Substitutions in a minibinder against Rickettsia akari RuvA

The target is the Holliday junction branch migration complex subunit RuvA from Rickettsia akari.

Target sequence: MIGKLSGKIDAQGDDYIIIDVNGVGYLVYASGKTLGKLSEGEFYKLFIETHVREEHIHLYGFLTIEEKNFFNLLQSVNGIGTRMALSILSNLTPTDIQIAINNEDKDIFKAISGVGAKLAERIVLELKGKVAKISTGAAIINDSLNIKNITSVASNEVIKALVNLGFSRFEAQNSVQGIVIQNPEISIDELIKTALKNRNAGL

Starting binder sequence: NQNEDLRDLLLDLVRLLVMKVTGKASREEFMRQMRRVRDRYQELVRLYGSNAKHKFKYVARIFFRLFGLSFKEFMEFMKFMNSQ

Backbone model:
């Protein structure tokens, strides 16, 4: 049983990576959201769920323990296998799932390809009470799209986007902070446009 | 390279999202821009593979959230982007 792998990403396919751990390449399946956060040639620590069946051994990789726990939790719902669990995690964070279940919002699950009305209803019903209730803090932020702390929250999200596009975290932070300092009342679309156009597109 | 091409495409997406939120463009102009973004996205995925696809989806979700657009709107957009 493999519980964790630390290594360099050697290759990336549609639904998997190959992670090189001291010369051993492990084929690891992951959600599309996780795959979007990984860069070839970079080092990562992945939490691993090992599935052993008569005809295969599959490794499933997650950047957090919480995502791994939700991968397993989702599969407790009848009709959700590994592929569907990864599909749900490709579209929703663990926090998104917790909020949706606590609000009994089956429509958010129905928007995911392959999740019909019956499965969406089953997810909400069967997982209600099994997910940690989220206090009002994070949910209030998500419900208040015109939040009072918008520059701080929006800045962090833009930083995340820039890092995903090849900026170092330091470069992304400095770029965004510099833009906001120069124009504290900048609109969100202008912040994003300016940040994306910065020459320090850290390639 | 992939990241430069992704950034260019995402700039087009930001322009498209501005058109959607402000409502200034005609439906015809908006759909023309939607198809242009889709064609560029599909070409980028053809050139760079699934990594580009996943990175685009991740960043696009952030942008939809920042523009106040719902998860359902984002999923409908991604369905259009992957259509054909």
């Amino acid at each position: 049983m493999i519980g964790k792998l630390s290594g360099k990403i050697d290759a990336q396919g549609d639904d998997y990576i190959i992670i090189d751990v001291n010369g051993v390449g492990y084929l690891v399946y992951a959600s599309g959201k996780t795959l979007g956060k990984l860069s070839e040639g970079e080092f990562y620590k992945l939490f691993i769920e090992t599935h052993v069946r008569e005809e295969h051994i599959h490794l499933y990789g997650f950047l957090t323990i919480e995502e791994k726990n939700f991968f397993n939790l989702l599969q407790s719902v009848n009709g959700i296998g590994t592929r569907m669990a990864l599909s749900i995690l490709s579209n929703l964070t663990p926090t998104d799932i917790q909020i949706a279940i606590n609000n009994e919002d089956k429509d958010i699950f129905k928007a995911i390809s392959g999740v019909g009305a019956k499965l969406a209803e089953r997810i909400v019903l069967e997982l209600k009470g099994k997910v940690a209730k989220i206090s009002t803090g994070a949910a209030i932020i998500n419900d208040s799209l015109n939040i009072k702390n918008i520059t701080s929250v929006a800045s962090n999200e833009v930083i995340k986007a820039l890092v995903n596009l090849g900026f170092s975290r330091f470069e992304a932070q400095n770029s965004v902070q510099g833009i906001v300092i120069q124009n504290p009342e900048i609109s969100i679309d202008e912040l994003i446009k300016t940040a994306l156009k910065n020459r320090n597109a850290g390639l | 390279n992939q990241n430069e091409d992704l950034r260019d495409l995402l700039l087009d997406l930001v322009r498209l999202l501005v058109m959607k939120v402000t409502g200034k463009a005609s439906r015809e102009e908006f759909m023309r821009q939607m198809r242009r973004v889709r064609d560029r996205y599909q070409e980028l995925v053809r050139l760079y593979g699934s990594n580009a696809k996943h990175k685009f989806k991740y960043v696009a979700r952030i942008f939809f959230r920042l523009f106040g657009l719902s998860f359902k709107e984002f999923m409908e957009f991604m369905k259009f982007m992957n259509s054909q």

All structures and effects on binding described here are computed predictions, not measurements.

The first variant puts S50K/F71E into helices 3 and 4 of the starting binder, our initial template, which has no reliable pose from which to read contacts. It ranks about the same, and the template is kept. Neither new side chain holds a steady contact with the target.

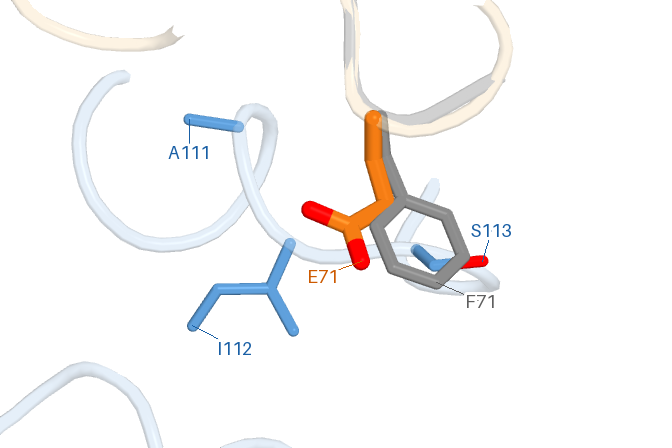
F71E near target A111, I112 and S113, with the old binder laid onto the new pose (old side chain gray, new orange, target residues blue). The close-ups each come from a single predicted structure, whose polar contacts are dashed; only those that persist from model to model count as bonds in the text.

L10K/L11A replaces neighbouring leucines in helix 1 of the starting binder. This ranks worse, and the pose stays uncertain. Losing hydrophobic surface may be the cost, but there are no contacts to check that against.

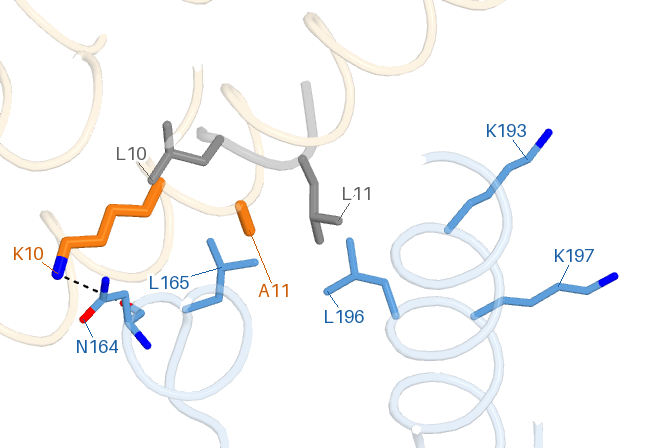
L10K and L11A with target N164, L165, K193, L196 and K197.

N3G/V14Y removes one side chain from helix 1 and enlarges another. It too ranks worse, with no dependable placement to show why.

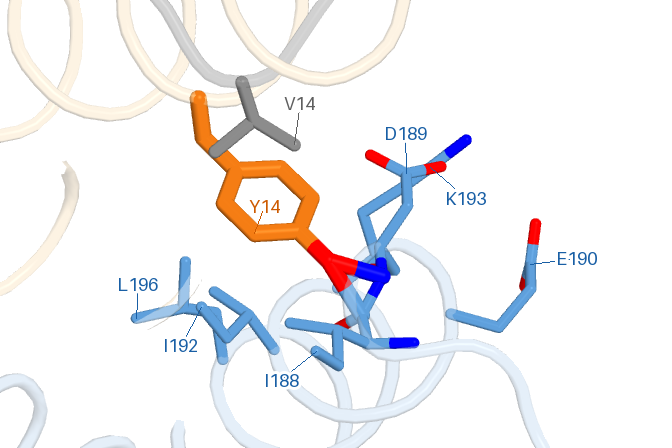
V14Y with target D189, I192, K193 and L196.

R7M/I62K takes a positive charge off helix 1 and puts one on helix 3. The result is a worse rank, and the docking is too uncertain to assign a cause.

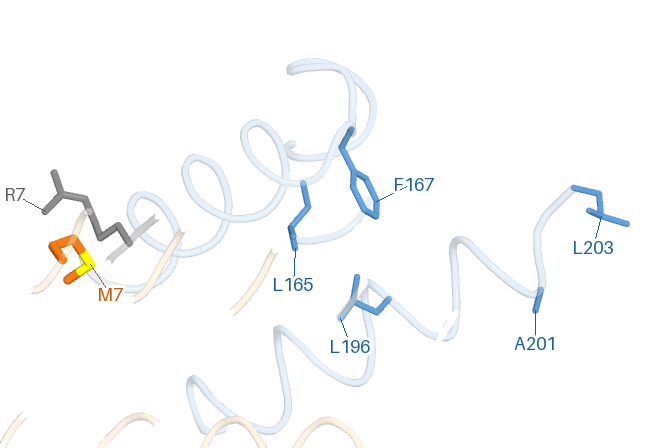
R7M beside target L165, F167 and L196.

N3E/L11W gives helix 1 an acid and a large aromatic ring. The variant falls below the template and finds no settled position on the target.

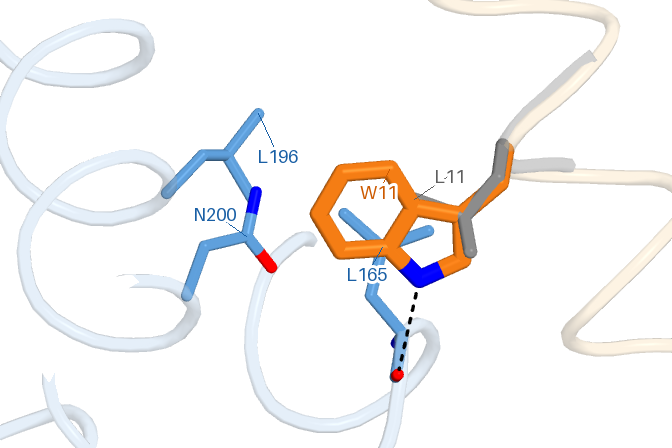
L11W near target L165, L196 and N200, with the old binder superposed on the new pose.

L11F/K55I combines a smaller aromatic in helix 1 with a branched hydrophobe in helix 3. Again the rank is worse, and the unresolved pose offers no explanation.

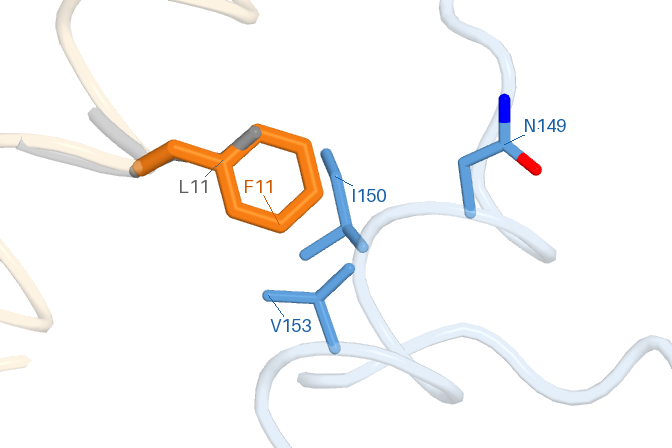
L11F near target N149, I150 and V153, with the old binder superposed on the new pose.

R15D/K55R reverses a charge in helix 1 and exchanges one basic residue for another in helix 3. It ranks far better and becomes the template. The binder now has a defined pose, in which its D15 forms a salt bridge with target K193, and its R55 lies against target N164, hydrogen bonding to both side chain and backbone. The old arginine may have been repelled by that lysine, while the new one offers more hydrogen bond donors than binder K55 did. Either change, or both, could account for the gain.

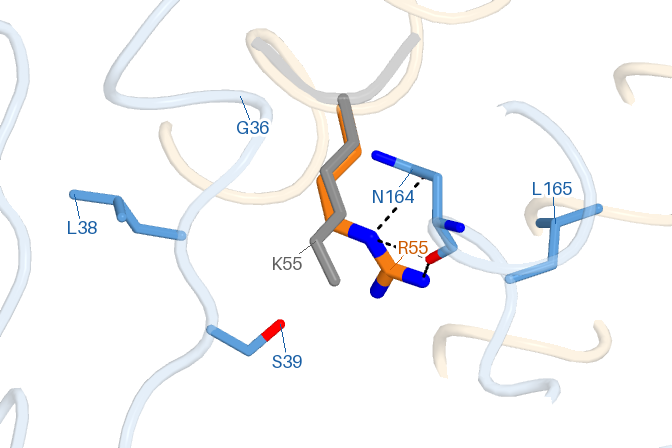
K55R with target G36, L38, N164 and L165.

V14E/F67W changes a valine that rests on target D189, I192 and K193, and a phenylalanine that also meets D189. The pair ranks worse. Binder W67 reaches target I188 as well as D189, and binder K72 gains a salt bridge to target D107. However, the new glutamate sits close to target D189, and repulsion between the acids plausibly outweighs those additions.

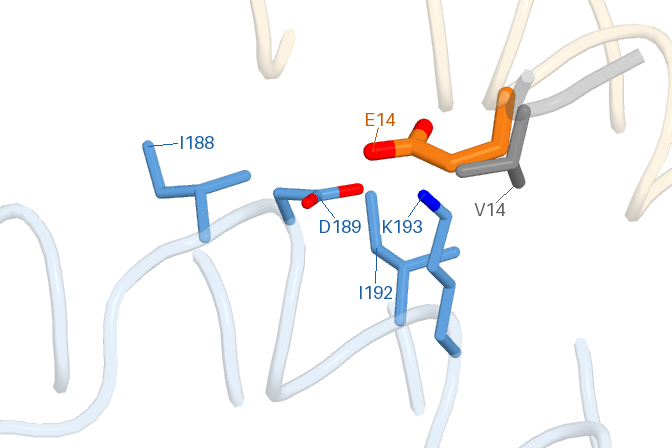
V14E among target I188, D189, I192 and K193.

K57R/F67L alters a lysine that hydrogen bonds to target N91 and the same phenylalanine on target D189. This one ranks better, and both substitutions are carried forward. Each new residue keeps its predecessor's partner, and some contacts elsewhere are lost, so the contacts do not explain the improvement.

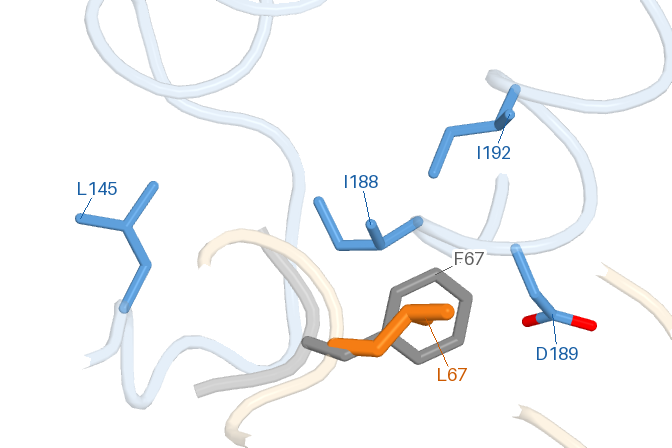
F67L with target L145, I188, D189 and I192.

S70N/F71M replaces a loop serine that grazes target D143 and S144, and a helix 4 phenylalanine that lies on target N91, A111 and I112 while its backbone bonds to D143. The rank hardly moves, so the template stays. Binder N70 has no stable partner, and M71 only brushes the target. The ring's packing may be dispensable, or offset by a regained hydrogen bond from binder N3 to the backbone of target L165.

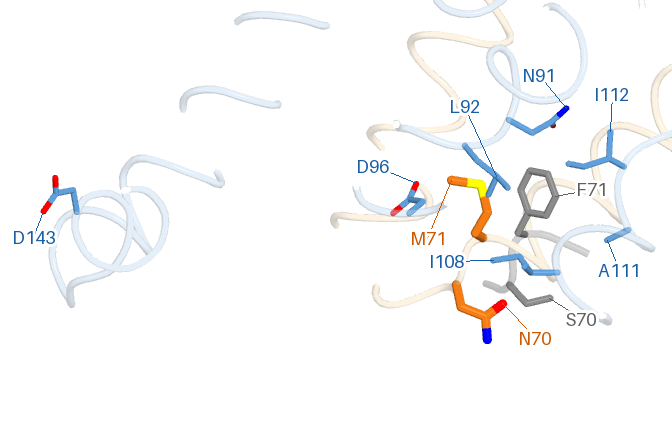
S70N and F71M near target N91, L92, A111, I112 and D143.

In R61P/L66M, the outgoing arginine hydrogen bonds to the backbone of target D143, and the leucine sits against target A154, E157 and I192. The variant ranks far worse. The methionine keeps those partners and adds target V158 and I188, but the proline makes no lasting contact, and binder I62 comes away from target A161. Proline is the likelier culprit, since it removes the hydrogen bond and probably distorts helix 3.

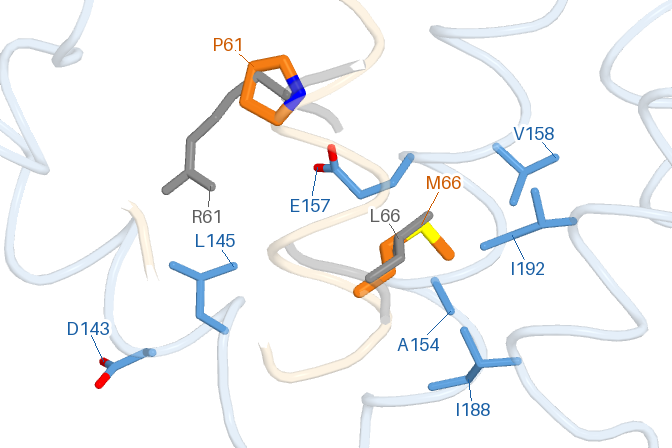
R61P and L66M with target D143, A154, E157, V158, I188 and I192.

N3H/L10K changes two helix 1 residues that both lean on target L165. The rank is far worse, and the binder no longer docks reliably. Both variants containing L10K have lost ground, which suggests that a charge is poorly tolerated against this target leucine.

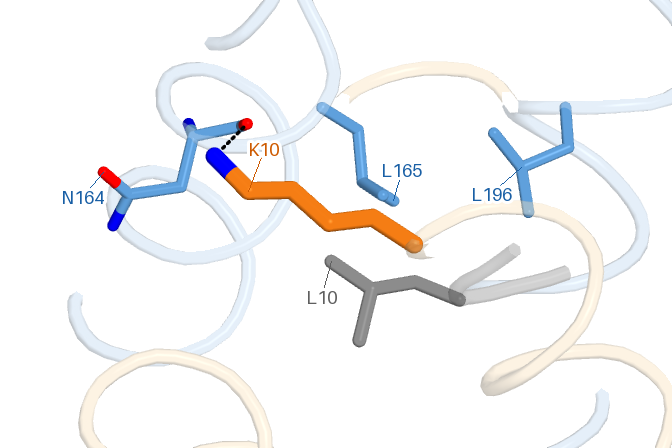
L10K beside target N164, L165 and L196.

Y58N/L66F replaces a tyrosine spanning target K33, K37 and N164, along with the leucine on target A154, E157 and I192. This also ranks far worse. Binder N58 hydrogen bonds to the backbone of target K33 but reaches neither K37 nor N164, and binder F66 trades target I192 for I188. Binder R55 and V59 also lose contacts with target N164 and A161, respectively, so the tyrosine may brace this stretch, or the bulkier phenylalanine may displace it.

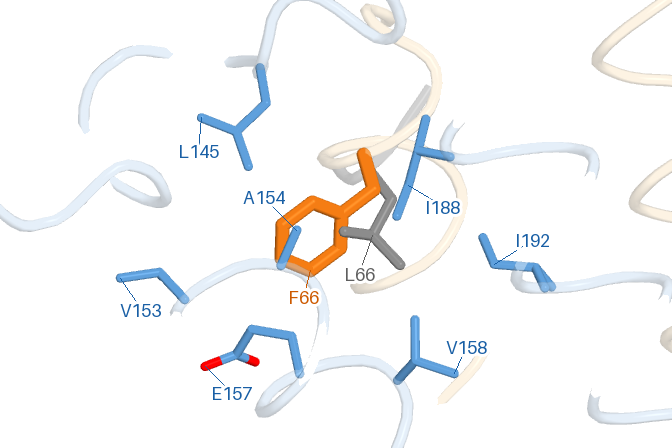
L66F among target A154, E157, I188 and I192.

S50K/L67F changes a serine hydrogen bonded to target D14 and restores phenylalanine in place of the leucine on target D189. It ranks worse than the template. The phenylalanine still meets D189, but the lysine finds no partner, and binder N51 and H54 lose their hydrogen bonds to target Q12 and D14. Disruption of this polar cluster is a plausible cause; S50K may have mattered less in the starting binder because there was no settled interface to disturb.

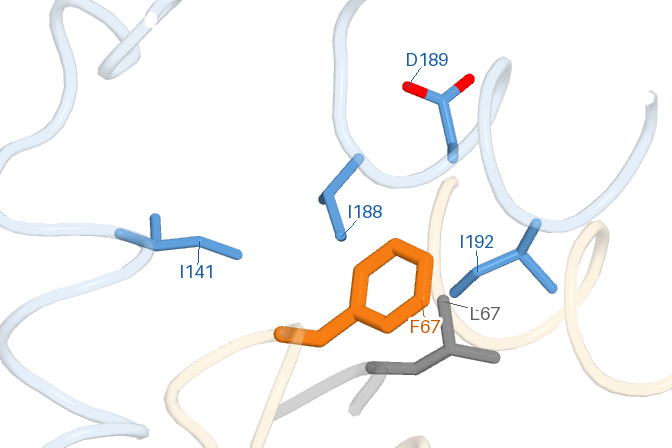
L67F with target I141, I188, D189 and I192.

V14H/R65A replaces the valine, now on target I192 and K193, and an arginine whose backbone hydrogen bonds to that of target L145. A worse rank follows. The histidine adds a hydrogen bond to the backbone of target D189, but the alanine loses the L145 link, and binder V18 and F63 lose packing. Alanine could make the same backbone bond, so the binder has probably shifted.

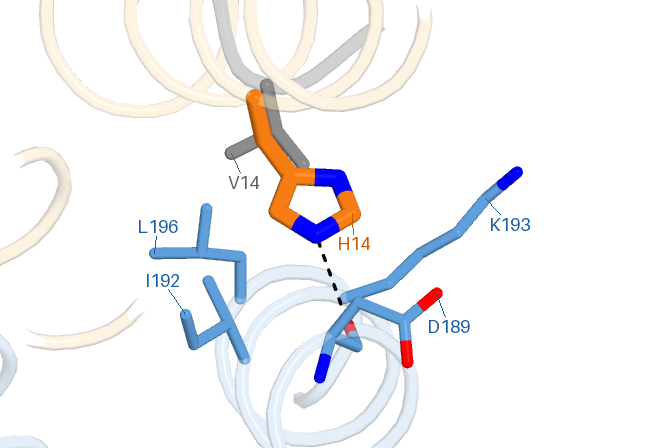
V14H with target D189, I192, K193 and L196.

L10M/L67H exchanges the leucines that touch target L165 and D189, respectively. It ranks better and takes over as the template. Binder M10 stays on target L165, and H67 moves to target I188. Binder R7 now hydrogen bonds to the backbone of target L165 and touches F167, and binder V59 also reaches L165, though a few other contacts lapse. A flexible methionine may let the binder settle around that leucine, and histidine may suit the partly polar surroundings of target I188, but the two effects cannot be separated.

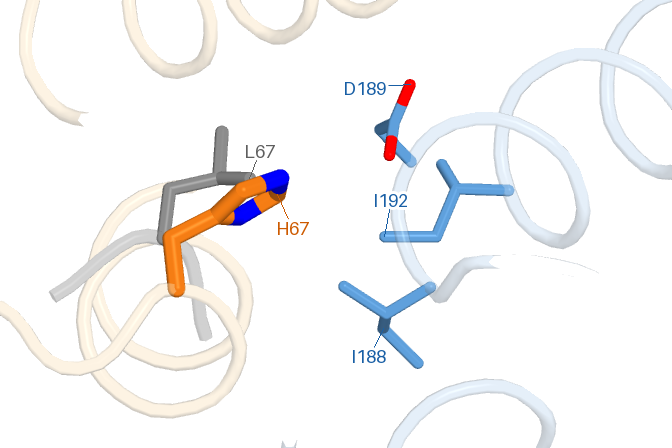
L67H beside target I188, D189 and I192.

L11E/L69W changes a leucine lying across target K193, L196 and K197, and a loop leucine that skims target D143 and S144. The variant ranks worse. Tryptophan remains just as peripheral, while glutamate loses target K193 and forms no salt bridge with either lysine. This patch seems to prefer a hydrophobic partner for its leucine and lysine stems.

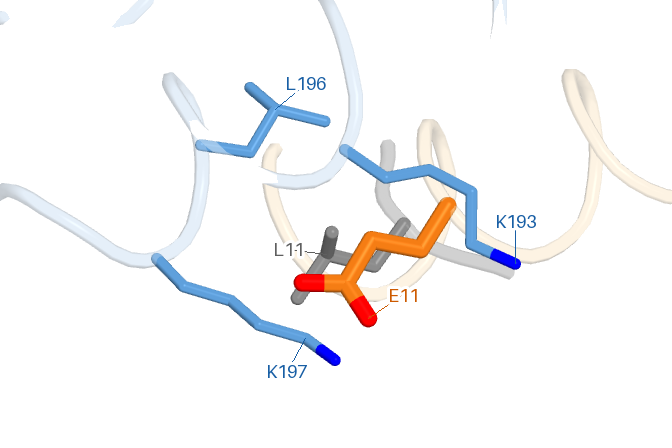
L11E with target K193, L196 and K197.

V14Y/G68S replaces the valine on target D189, I192 and K193, and a loop glycine that pairs backbone to backbone with target L145. It ranks far worse. The tyrosine hydrogen bonds to target D189, but the serine loses the L145 pairing, and binder V18 and F63 lose the same packing as with V14H/R65A. A ring may wedge helix 1 outward, and the loop may need a conformation that favors glycine.

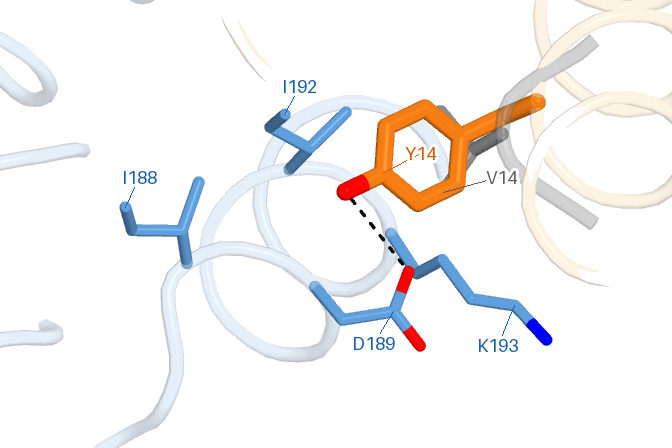
V14Y among target I188, D189, I192 and K193.

The best design overall is the starting binder with L10M/R15D/K55R/K57R/F67H. It ranks far better than the start and has a confident predicted interface.

Final sequence: NQNEDLRDLMLDLVDLLVMKVTGKASREEFMRQMRRVRDRYQELVRLYGSNAKHRFRYVARIFFRLHGLSFKEFMEFMKFMNSQ

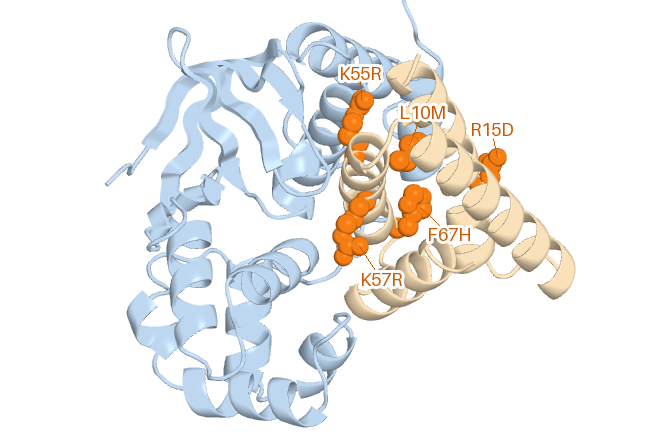
The final complex, with the target pale blue, the binder pale orange and side chains that differ from the start as orange spheres.

The predictions favor a binder that grips this target mainly through helices 1 and 3, although paired substitutions make each preference an inference. On helix 1, they favor an acid at position 15 facing target K193, methionine or leucine at 10 against target L165, leucine at 11 on target L196, and a compact valine at 14 against target I192. On helix 3, they favor arginines at 55, 57 and 61 to hydrogen bond with target N164, N91 and D143, serine at 50 for target D14, and histidine or leucine over a larger ring at 67. Binder Y58, I62, F63 and L66 supply packing, while R65 and G68 hold the backbone of target L145. The things to avoid are charge at binder positions 10 and 11, an acid or a ring at 14, proline within helix 3, and side-chain contacts gained at the expense of the backbone bonds to target D143 and L145.